Biochemist: The target is a bacterial DUF3849 domain-containing protein.

Target sequence: MKDTTPIYFHSAAYAHEHGELNQYHASHKANIACREAIEQAIADNYRDNRLGPACVQQVLQKFDPGRIFYVLANTVRQKDHDGRISRDNKAWAQTVPVCEDKDGFGYDRNVCFAVDRCNPGLTDLFLSQARRECAPAQEQKPSVRDSLNKNAGQQAHSDRTKAKKEPER

Starting binder sequence: SLDEYLAEIKAVVLMQYGEKVKKEDVKSLYEEDGNQVFEVTLPDGRKLMVIVAADGFPMAFPIPPEN

Computed backbone of the complex, before any changes:
């Protein structure tokens, strides 16, 4: 059954203050489930330093691209210092409006849905494959139509929240 | 009730803040929108609000100290 939960683009603290904690909770659960689905798909489809062609499609059966990319952008930001993640995917992750969710005692709730049960290089491969498969107009159009790539940004990138990342768990 | 969620409250406090707490450190406060709300006092005196959703998922939030 495919998940239809809307992404909640605010912190837990914001949600609590505004009476939206149930909406936050539903989205946070979907983020975690999506992380688990990605980890499982990588485990199911990894062979000989390659991900099989069904890997991304396995996750797309359960989640729309928006959720997948939110989880992966968060993952890449959490691992920004890791050289096994490509510069292209790191730059791409900065275009996704991932909400900061760190509390005043230093706990970062975003770590809960960062892909972490596989080598970051496999996460990078998964992301590159997902970006190719979920940008259909890009692959089938003349090169003069490069403006279609801007849709992956969702638009609002600079929410001005702190961009600090935890170096380790 | 407190006894129903104590294991989840202990687990989230340990996972988020690295602190072990006992039943005596936890007060039941109220229910809101199907969520059960508790206050937890850490060993150093800091306080947390722990909110347990209807599905049992716990979230802990800092309570700032009084000035």
């Amino acid at each position: 059954m495919k998940d239809t939960t809307p992404i909640y683009f605010h912190s837990a603290a914001y949600a609590h203050e505004h009476g939206e904690l149930n909406q936050y909770h539903a989205s946070h659960k979907a983020n975690i489930a999506c992380r688990e689905a990605i980890e499982q798909a990588i485990a199911d489809n990894y062979r000989d330093n390659r991900l099989g062609p069904a890997c991304v499609q396995q996750v797309l059966q359960k989640f729309d691209p928006g959720r997948i990319f939110y989880v992966l952008a968060n993952t890449v930001r959490q691992k920004d210092h890791d050289g096994r993640i490509s510069r292209d995917n790191k730059a791409w992750a900065q275009t996704v409006p991932v909400c900061e969710d760190k509390d005043g005692f230093g706990y970062d709730r975003n770590v809960c849905f960062a892909v972490d049960r596989c080598n970051p290089g496999l996460t990078d491969l998964f992301l590159s494959q997902a970006r190719r498969e979920c940008a259909p107009a890009q692959e089938q159009k003349p090169s003069v139509r490069d403006s279609l790539n801007k849709n992956a940004g969702q638009q609002a990138h600079s929410d001005r929240t702190k961009a600090k990342k935890e170096p380790e768990r | 009730s407190l006894d129903e969620y104590l294991a989840e409250i202990k687990a989230v406090v340990l996972m988020q803040y690295g602190e072990k707490v006992k039943k005596e450190d936890v007060k039941s406060l109220y229910e809101e929108d199907g969520n059960q709300v508790f206050e937890v006092t850490l060993p150093d005196g800091r306080k947390l609000m722990v909110i347990v959703a209807a599905d049992g998922f716990p979230m802990a939030f800092p309570i700032p100290p009084e000035n």

Structural biologist: All structures and effects on binding here are computed, not measured.

Biochemist: What happens with Y17A in the binder's first helix and D55E in a loop?

Structural biologist: The pair is computed to be strongly unfavorable. Binder Tyr17 originally hydrogen-bonds to target Asp103 and rests against Phe105 and Tyr107, while binder Asp55 hydrogen-bonds to target His25 and forms a salt bridge with Lys29. Alanine removes the ring and hydroxyl, and glutamate moves the charge outward. The mutant cannot be placed reliably, and either change could be responsible.

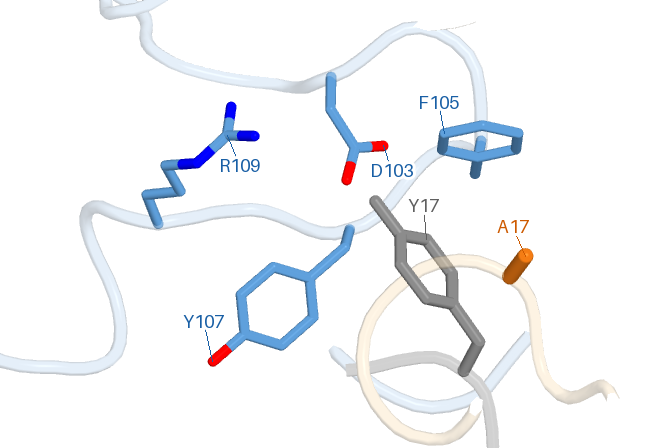
Y17A near target Asp103, Phe105, Tyr107 and Arg109, with the old side chain gray, the new one orange and target residues blue. Dashes in these pictures mark polar contacts in a single prediction; only those that persist from model to model count as bonds in the text.

Biochemist: How about F57L and A60D, both in strand 4?

Structural biologist: They are computed to be very unfavorable, with no dependable docking. In the starting binder, Phe57 lies against target His25 and His28, and the Ala60 backbone hydrogen-bonds to target Arg109. Leucine gives up the flat aromatic face, while aspartate adds a charge that may be costly to bury.

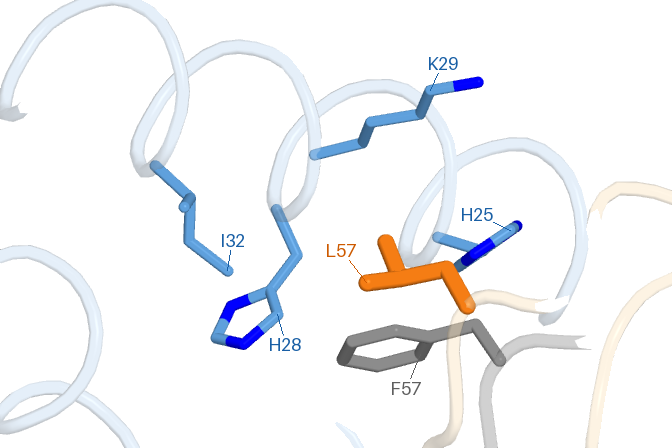
F57L beside target His25, His28, Lys29 and Ile32.

Biochemist: And I51G in strand 3 with F61L in strand 4?

Structural biologist: This mutant is computed to be unfavorable by a wide margin. Binder Ile51 normally touches target His16 and Leu21, and binder Phe61 meets target Ala12, Leu21 and Arg109. Shrinking both probably strips hydrophobic cover from Leu21, though the new arrangement is too uncertain to confirm that.

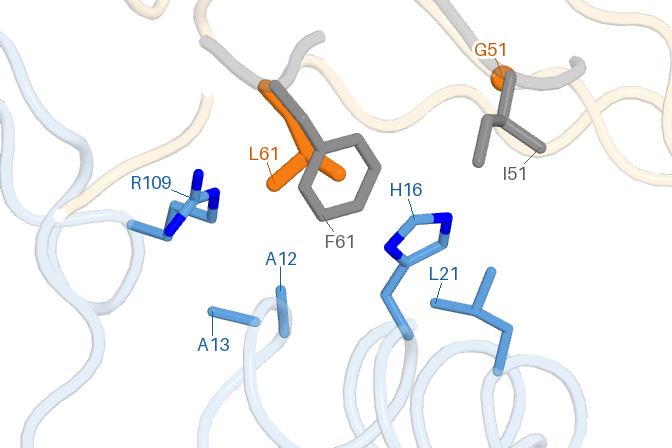
F61L and I51G with target Ala12, His16, Leu21 and Arg109.

Biochemist: What do R46M in strand 3 and F57Y do?

Structural biologist: Their effect is computed to be highly unfavorable. Binder Arg46, which leans on target Phe105, loses its charge, and the binder ring facing target His25 and His28 gains a hydroxyl. No trustworthy complex emerges to show which matters.

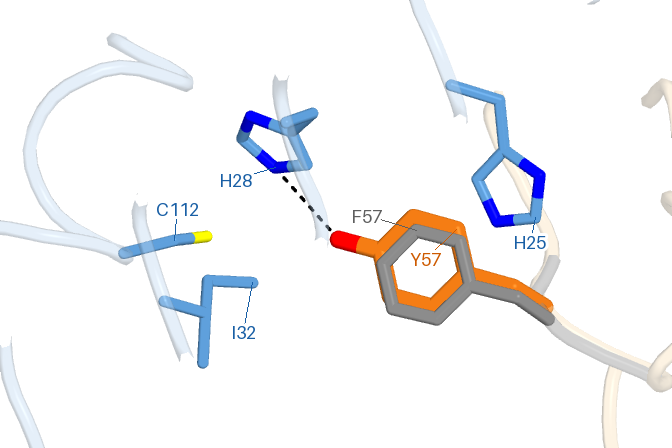
F57Y near target His25, His28, Ile32 and Cys112.

Biochemist: Suppose we combine A53L in strand 3 with A60V?

Structural biologist: That is computed to be about neutral, so it is not kept. Binder Leu53 retains alanine's contact with target His25 and also reaches Leu21. Binder Val60 keeps the hydrogen bond to target Arg109, which uses only its backbone. Losses elsewhere, including the hydrogen bond from binder Asn35 to target Asn22, may offset the added packing.

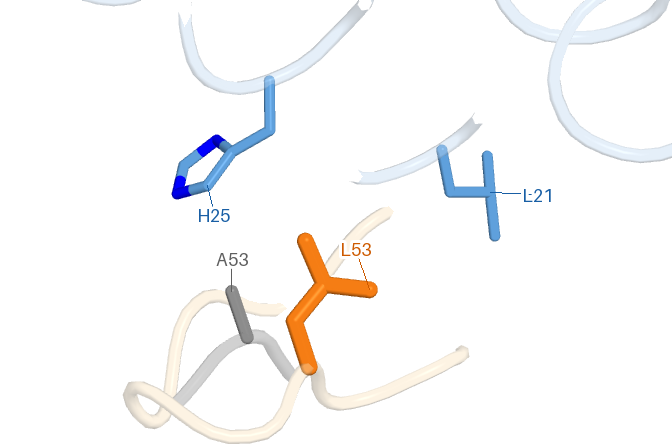
A53L alongside target Leu21 and His25.

Biochemist: What about F57I with P62V, also in strand 4?

Structural biologist: Together they are computed to be strongly unfavorable, leaving the binding mode unresolved. Binder Pro62 originally nestles against Asp103 and Phe105 in a target loop. Valine lacks proline's backbone constraint, and branched isoleucine may fit target His25 and His28 less well than a flat ring.

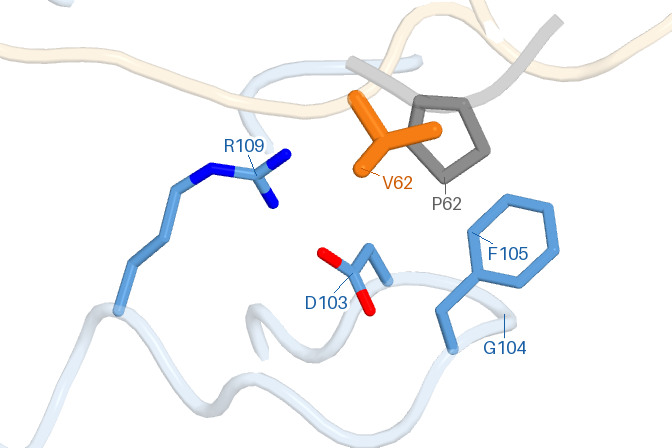
P62V by target Asp103, Gly104, Phe105 and Arg109.

Biochemist: How do M49T in strand 3 and F57T fare?

Structural biologist: They are computed to be unfavorable. Binder Met49 and Phe57 reach target His16 and the His25/His28 pair respectively, but neither short threonine holds a lasting contact. The binder shifts, and its Met59 leaves target Leu21 and Tyr24 for Lys29.

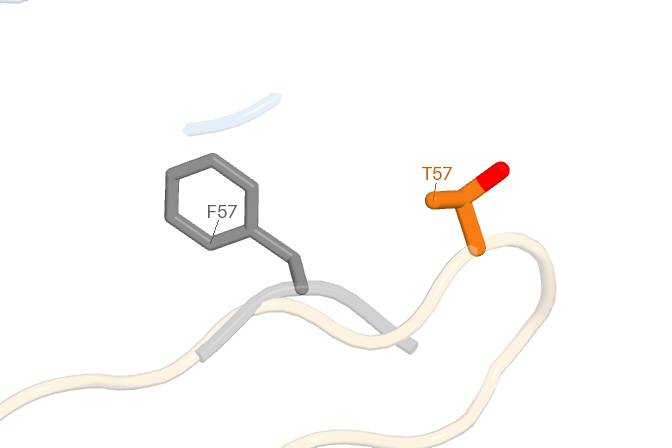
F57T with the old binder overlaid on the new pose and no target residue near enough to draw.

Biochemist: And Y17L with F57L?

Structural biologist: This combination is computed to be very unfavorable, and its placement is uncertain. Leucine cannot reproduce binder Tyr17's hydrogen bond to target Asp103, or binder Phe57's aromatic contact with the target histidines. Hydrophobicity alone seems insufficient at one or both sites.

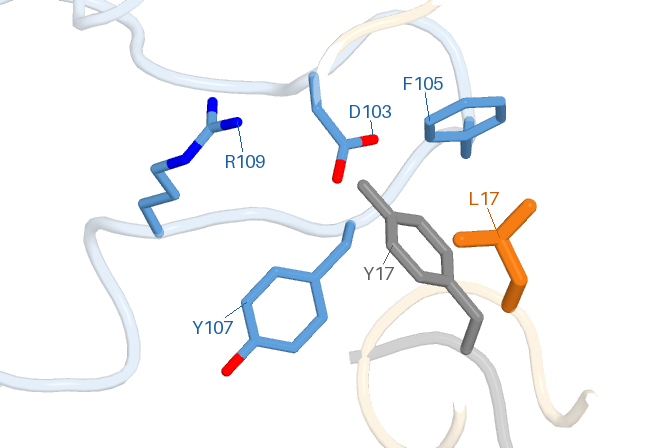
Y17L among target Asp103, Phe105, Tyr107 and Arg109.

Biochemist: What comes of M49S with M59H in strand 4?

Structural biologist: The result is computed to be unfavorable. Binder Ser49 only grazes target His16. Binder His59 keeps methionine's contact with target Tyr24 and hydrogen-bonds to His25, but no longer covers Leu21. The new polar bond apparently does not repay the lost nonpolar packing.

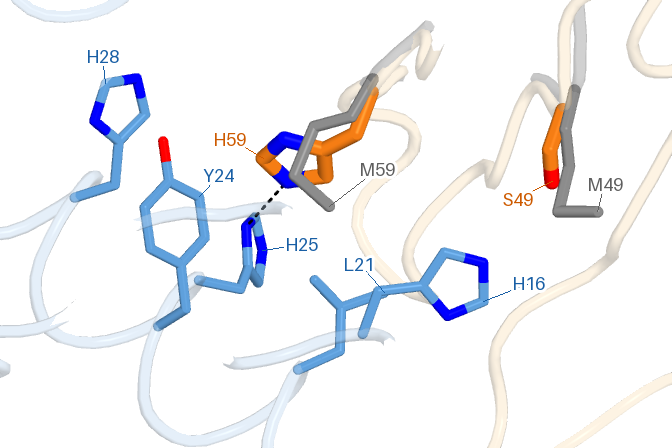
M59H and M49S with target His16, Leu21, Tyr24 and His25.

Biochemist: How about Q16L in the first helix with F57N?

Structural biologist: These substitutions are computed to be highly unfavorable. Binder Gln16, which rests on target Tyr107, loses its amide, while a small polar group replaces the binder ring at target His25 and His28. Losing that ring is a plausible cause, but there is no reliable geometry to check.

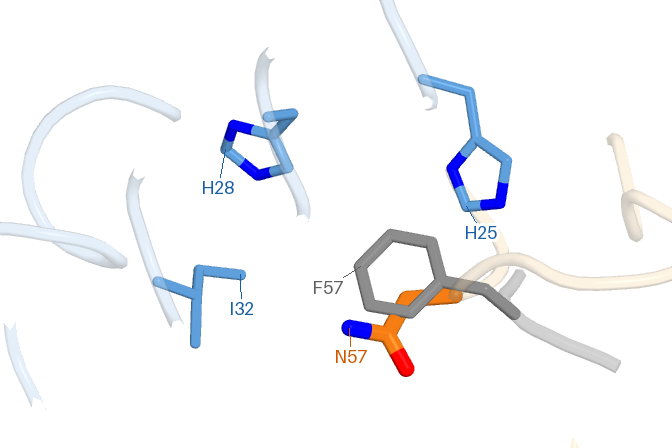
F57N overlaid on the earlier design's pose, near target His25, His28 and Ile32.

Biochemist: What about D55Y and F61I?

Structural biologist: The pair is computed to be strongly unfavorable, without a well-defined complex. Tyrosine cannot form binder Asp55's salt bridge to target Lys29, and isoleucine offers less surface than binder Phe61 to target Ala12, Leu21 and Arg109. Both could contribute.

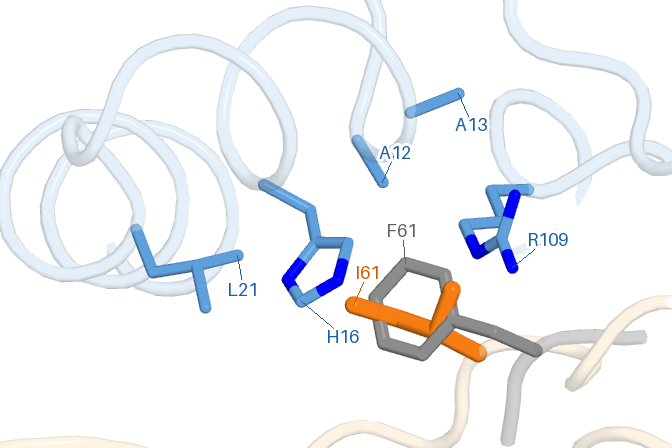
F61I facing target Ala12, His16, Leu21 and Arg109.

Biochemist: And D33S in a loop with N35D in strand 2?

Structural biologist: They are computed to be very unfavorable. Binder Asp33 initially brushes target Asn22, to which binder Asn35 hydrogen-bonds. Aspartate cannot donate a hydrogen bond as asparagine can, which might matter, but with no settled docking the contacts do not explain so large an effect.

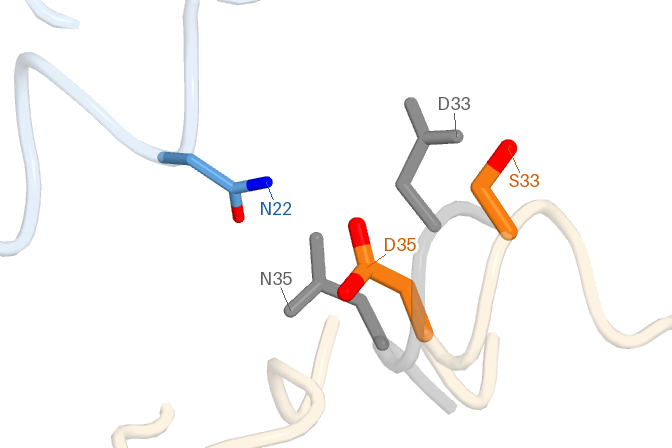
N35D and D33S next to target Asn22.

Biochemist: What follows from L48M in strand 3 with P62M?

Structural biologist: This mutant is computed to be unfavorable by a large margin. Binder Leu48 and Pro62 both start against target Phe105. Two flexible methionines may provide a less well-shaped seat for that ring, although their positions cannot be predicted reliably.

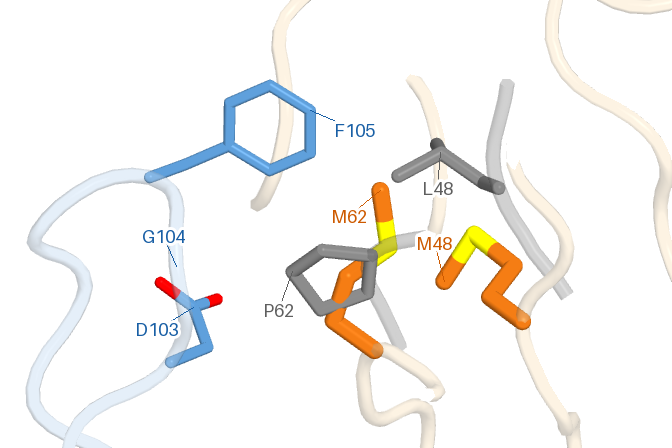
P62M and L48M beside target Asp103, Gly104 and Phe105.

Biochemist: How do I51A and F61W fare?

Structural biologist: They are computed to be favorable, and this mutant becomes the best design so far. Binder Ala51 gives up isoleucine's contact with target His16 and only skims Leu21. Binder Trp61 rests on Leu21, without phenylalanine's contacts to target Ala12 and Arg109, and binder Tyr30 gains a hydrogen bond to target His16. The smaller residue plausibly makes room for the larger ring, though neither is tested alone.

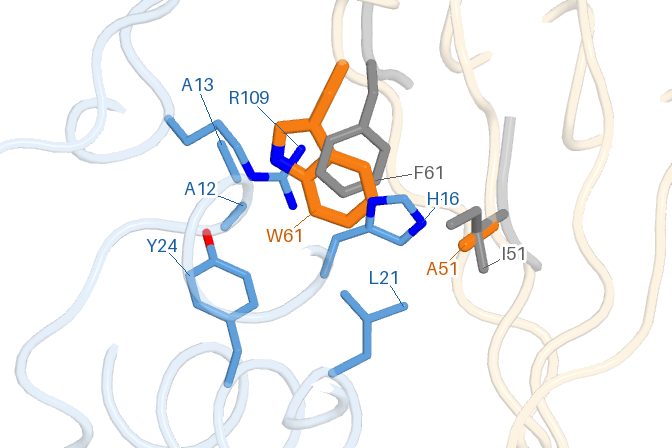
F61W and I51A with target Ala12, His16, Leu21 and Tyr24.

Biochemist: On that background, what about A51K and A53L?

Structural biologist: That is computed to be strongly unfavorable, with no credible placement. The two binder alanines sit by target Leu21 and His25. Leu53 is tolerated in the earlier background, so suspicion falls on the long, charged lysine, though either could crowd the binder's new tryptophan.

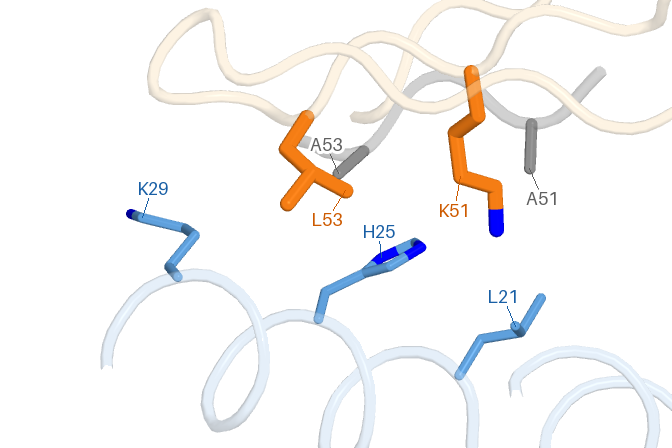
A53L and A51K near target Leu21, His25 and Lys29.

Biochemist: And D33G with W61F?

Structural biologist: Against the best design so far, they are computed to be highly unfavorable. Binder Gly33 loses the backbone hydrogen bond that Asp33 now makes to target Asn22. Binder Phe61 regains target Ala12 and Arg109, but the bond from binder Tyr30 to target His16 disappears. Phenylalanine may be too small to partner binder Ala51, and glycine may loosen the loop.

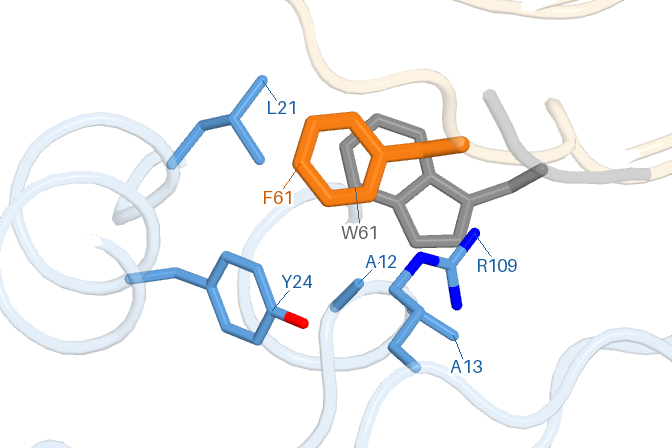
W61F among target Ala12, Leu21, Tyr24 and Arg109.

Biochemist: What do V37L in strand 2 and L48N do?

Structural biologist: The pair is computed to be favorable and is carried forward. Binder Leu37 lightly touches target His16, where valine has no stable contact. Binder Asn48 trades leucine's packing against target Phe105 for contact with Asp103 and a hydrogen bond to the Gly104 backbone. Binder Leu42 now meets target Phe105, and binder Met59 reaches target Leu21, while a few other contacts lapse. An amide seems suited to this loop's backbone, but the credit cannot be divided.

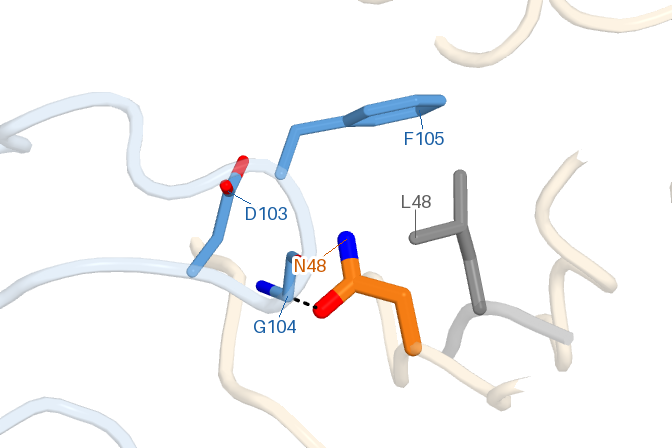
L48N beside target Asp103, Gly104 and Phe105.

Biochemist: From there, how about A51T and A60E?

Structural biologist: They are computed to be very unfavorable, and the docking becomes uncertain. Binder Ala60 now fits against target Asp103 and Arg109, where glutamate could be cramped or repelled by the aspartate. Threonine may also take up needed space near target Leu21.

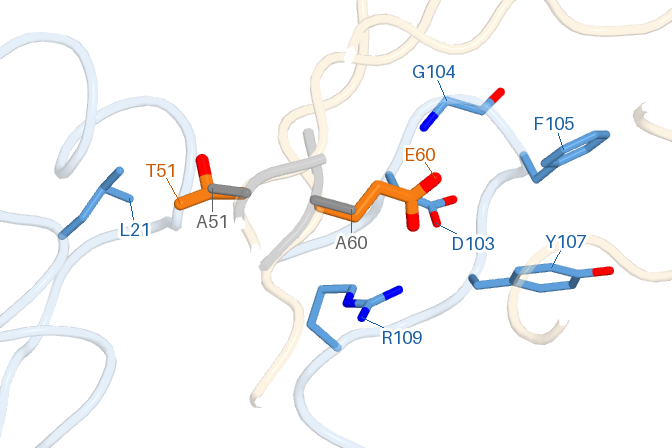
A60E and A51T overlaid on the earlier design's pose, with target Leu21, Asp103 and Arg109.

Biochemist: What about E32Y in strand 1 with P62W?

Structural biologist: This mutant is computed to be strongly unfavorable. Binder Glu32 only brushes target His16, whereas Tyr32 lies against target Gly19. Binder Trp62 adds target Phe105 to proline's contacts with Asp103 and Gly104. However, binder Asn48 loses its bond to Gly104, and binder Tyr17 and Met59 leave target Tyr107 and Leu21 respectively. The extra bulk may displace more useful interactions.

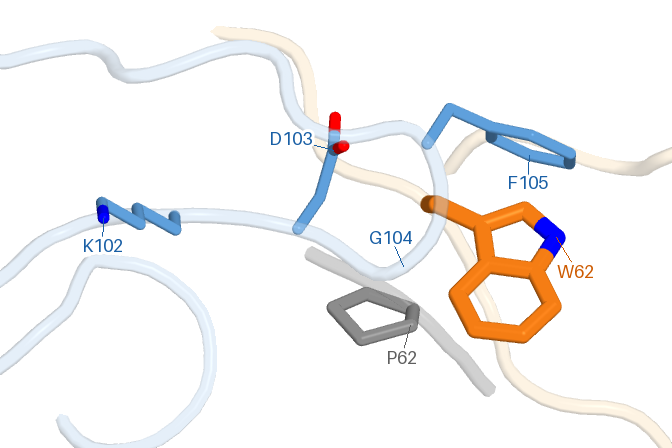
P62W by target Lys102, Asp103, Gly104 and Phe105.

Biochemist: Which design is best overall?

Structural biologist: The one carrying V37L, L48N, I51A and F61W, computed to be far more favorable than the start.

Its sequence is: SLDEYLAEIKAVVLMQYGEKVKKEDVKSLYEEDGNQLFEVTLPDGRKNMVAVAADGFPMAWPIPPEN

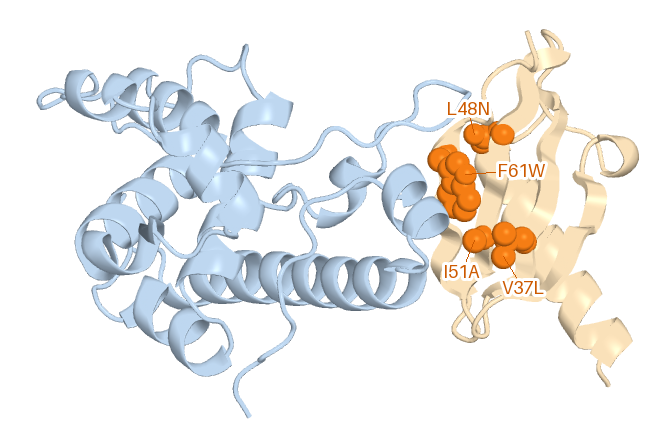
The whole final complex, with the target pale blue, the binder pale orange and side chains that differ from the start as orange spheres.

Biochemist: So what does this target want from a binder?

Structural biologist: Against the target's helices, the predictions favor broad hydrophobic and aromatic side chains. In the final model, binder Trp61, paired with a small Ala51, covers target Ala12, Ala13, His16 and Leu21. Binder Met59 spans target Leu21, Tyr24 and His25, and binder Phe57 meets target His25 and His28. Polar partners surround them: binder Tyr30 for target His16, binder Asp33 and Asn35 for target Asn22, and binder Asp55 for target His25 and Lys29.

At the target loop from Asp103 to Tyr107, they favor a binder with a hydrogen-bonding aromatic at 17, a nonpolar Leu42, a compact Pro62 and an amide at 48, which arrives together with Leu37.

They argue against replacing binder Tyr17, Phe57 or Pro62, shortening Met49, putting an acid at 60, or enlarging Ala51 once Trp61 is present. Because every mutant pairs two substitutions, each preference at a single position remains an inference.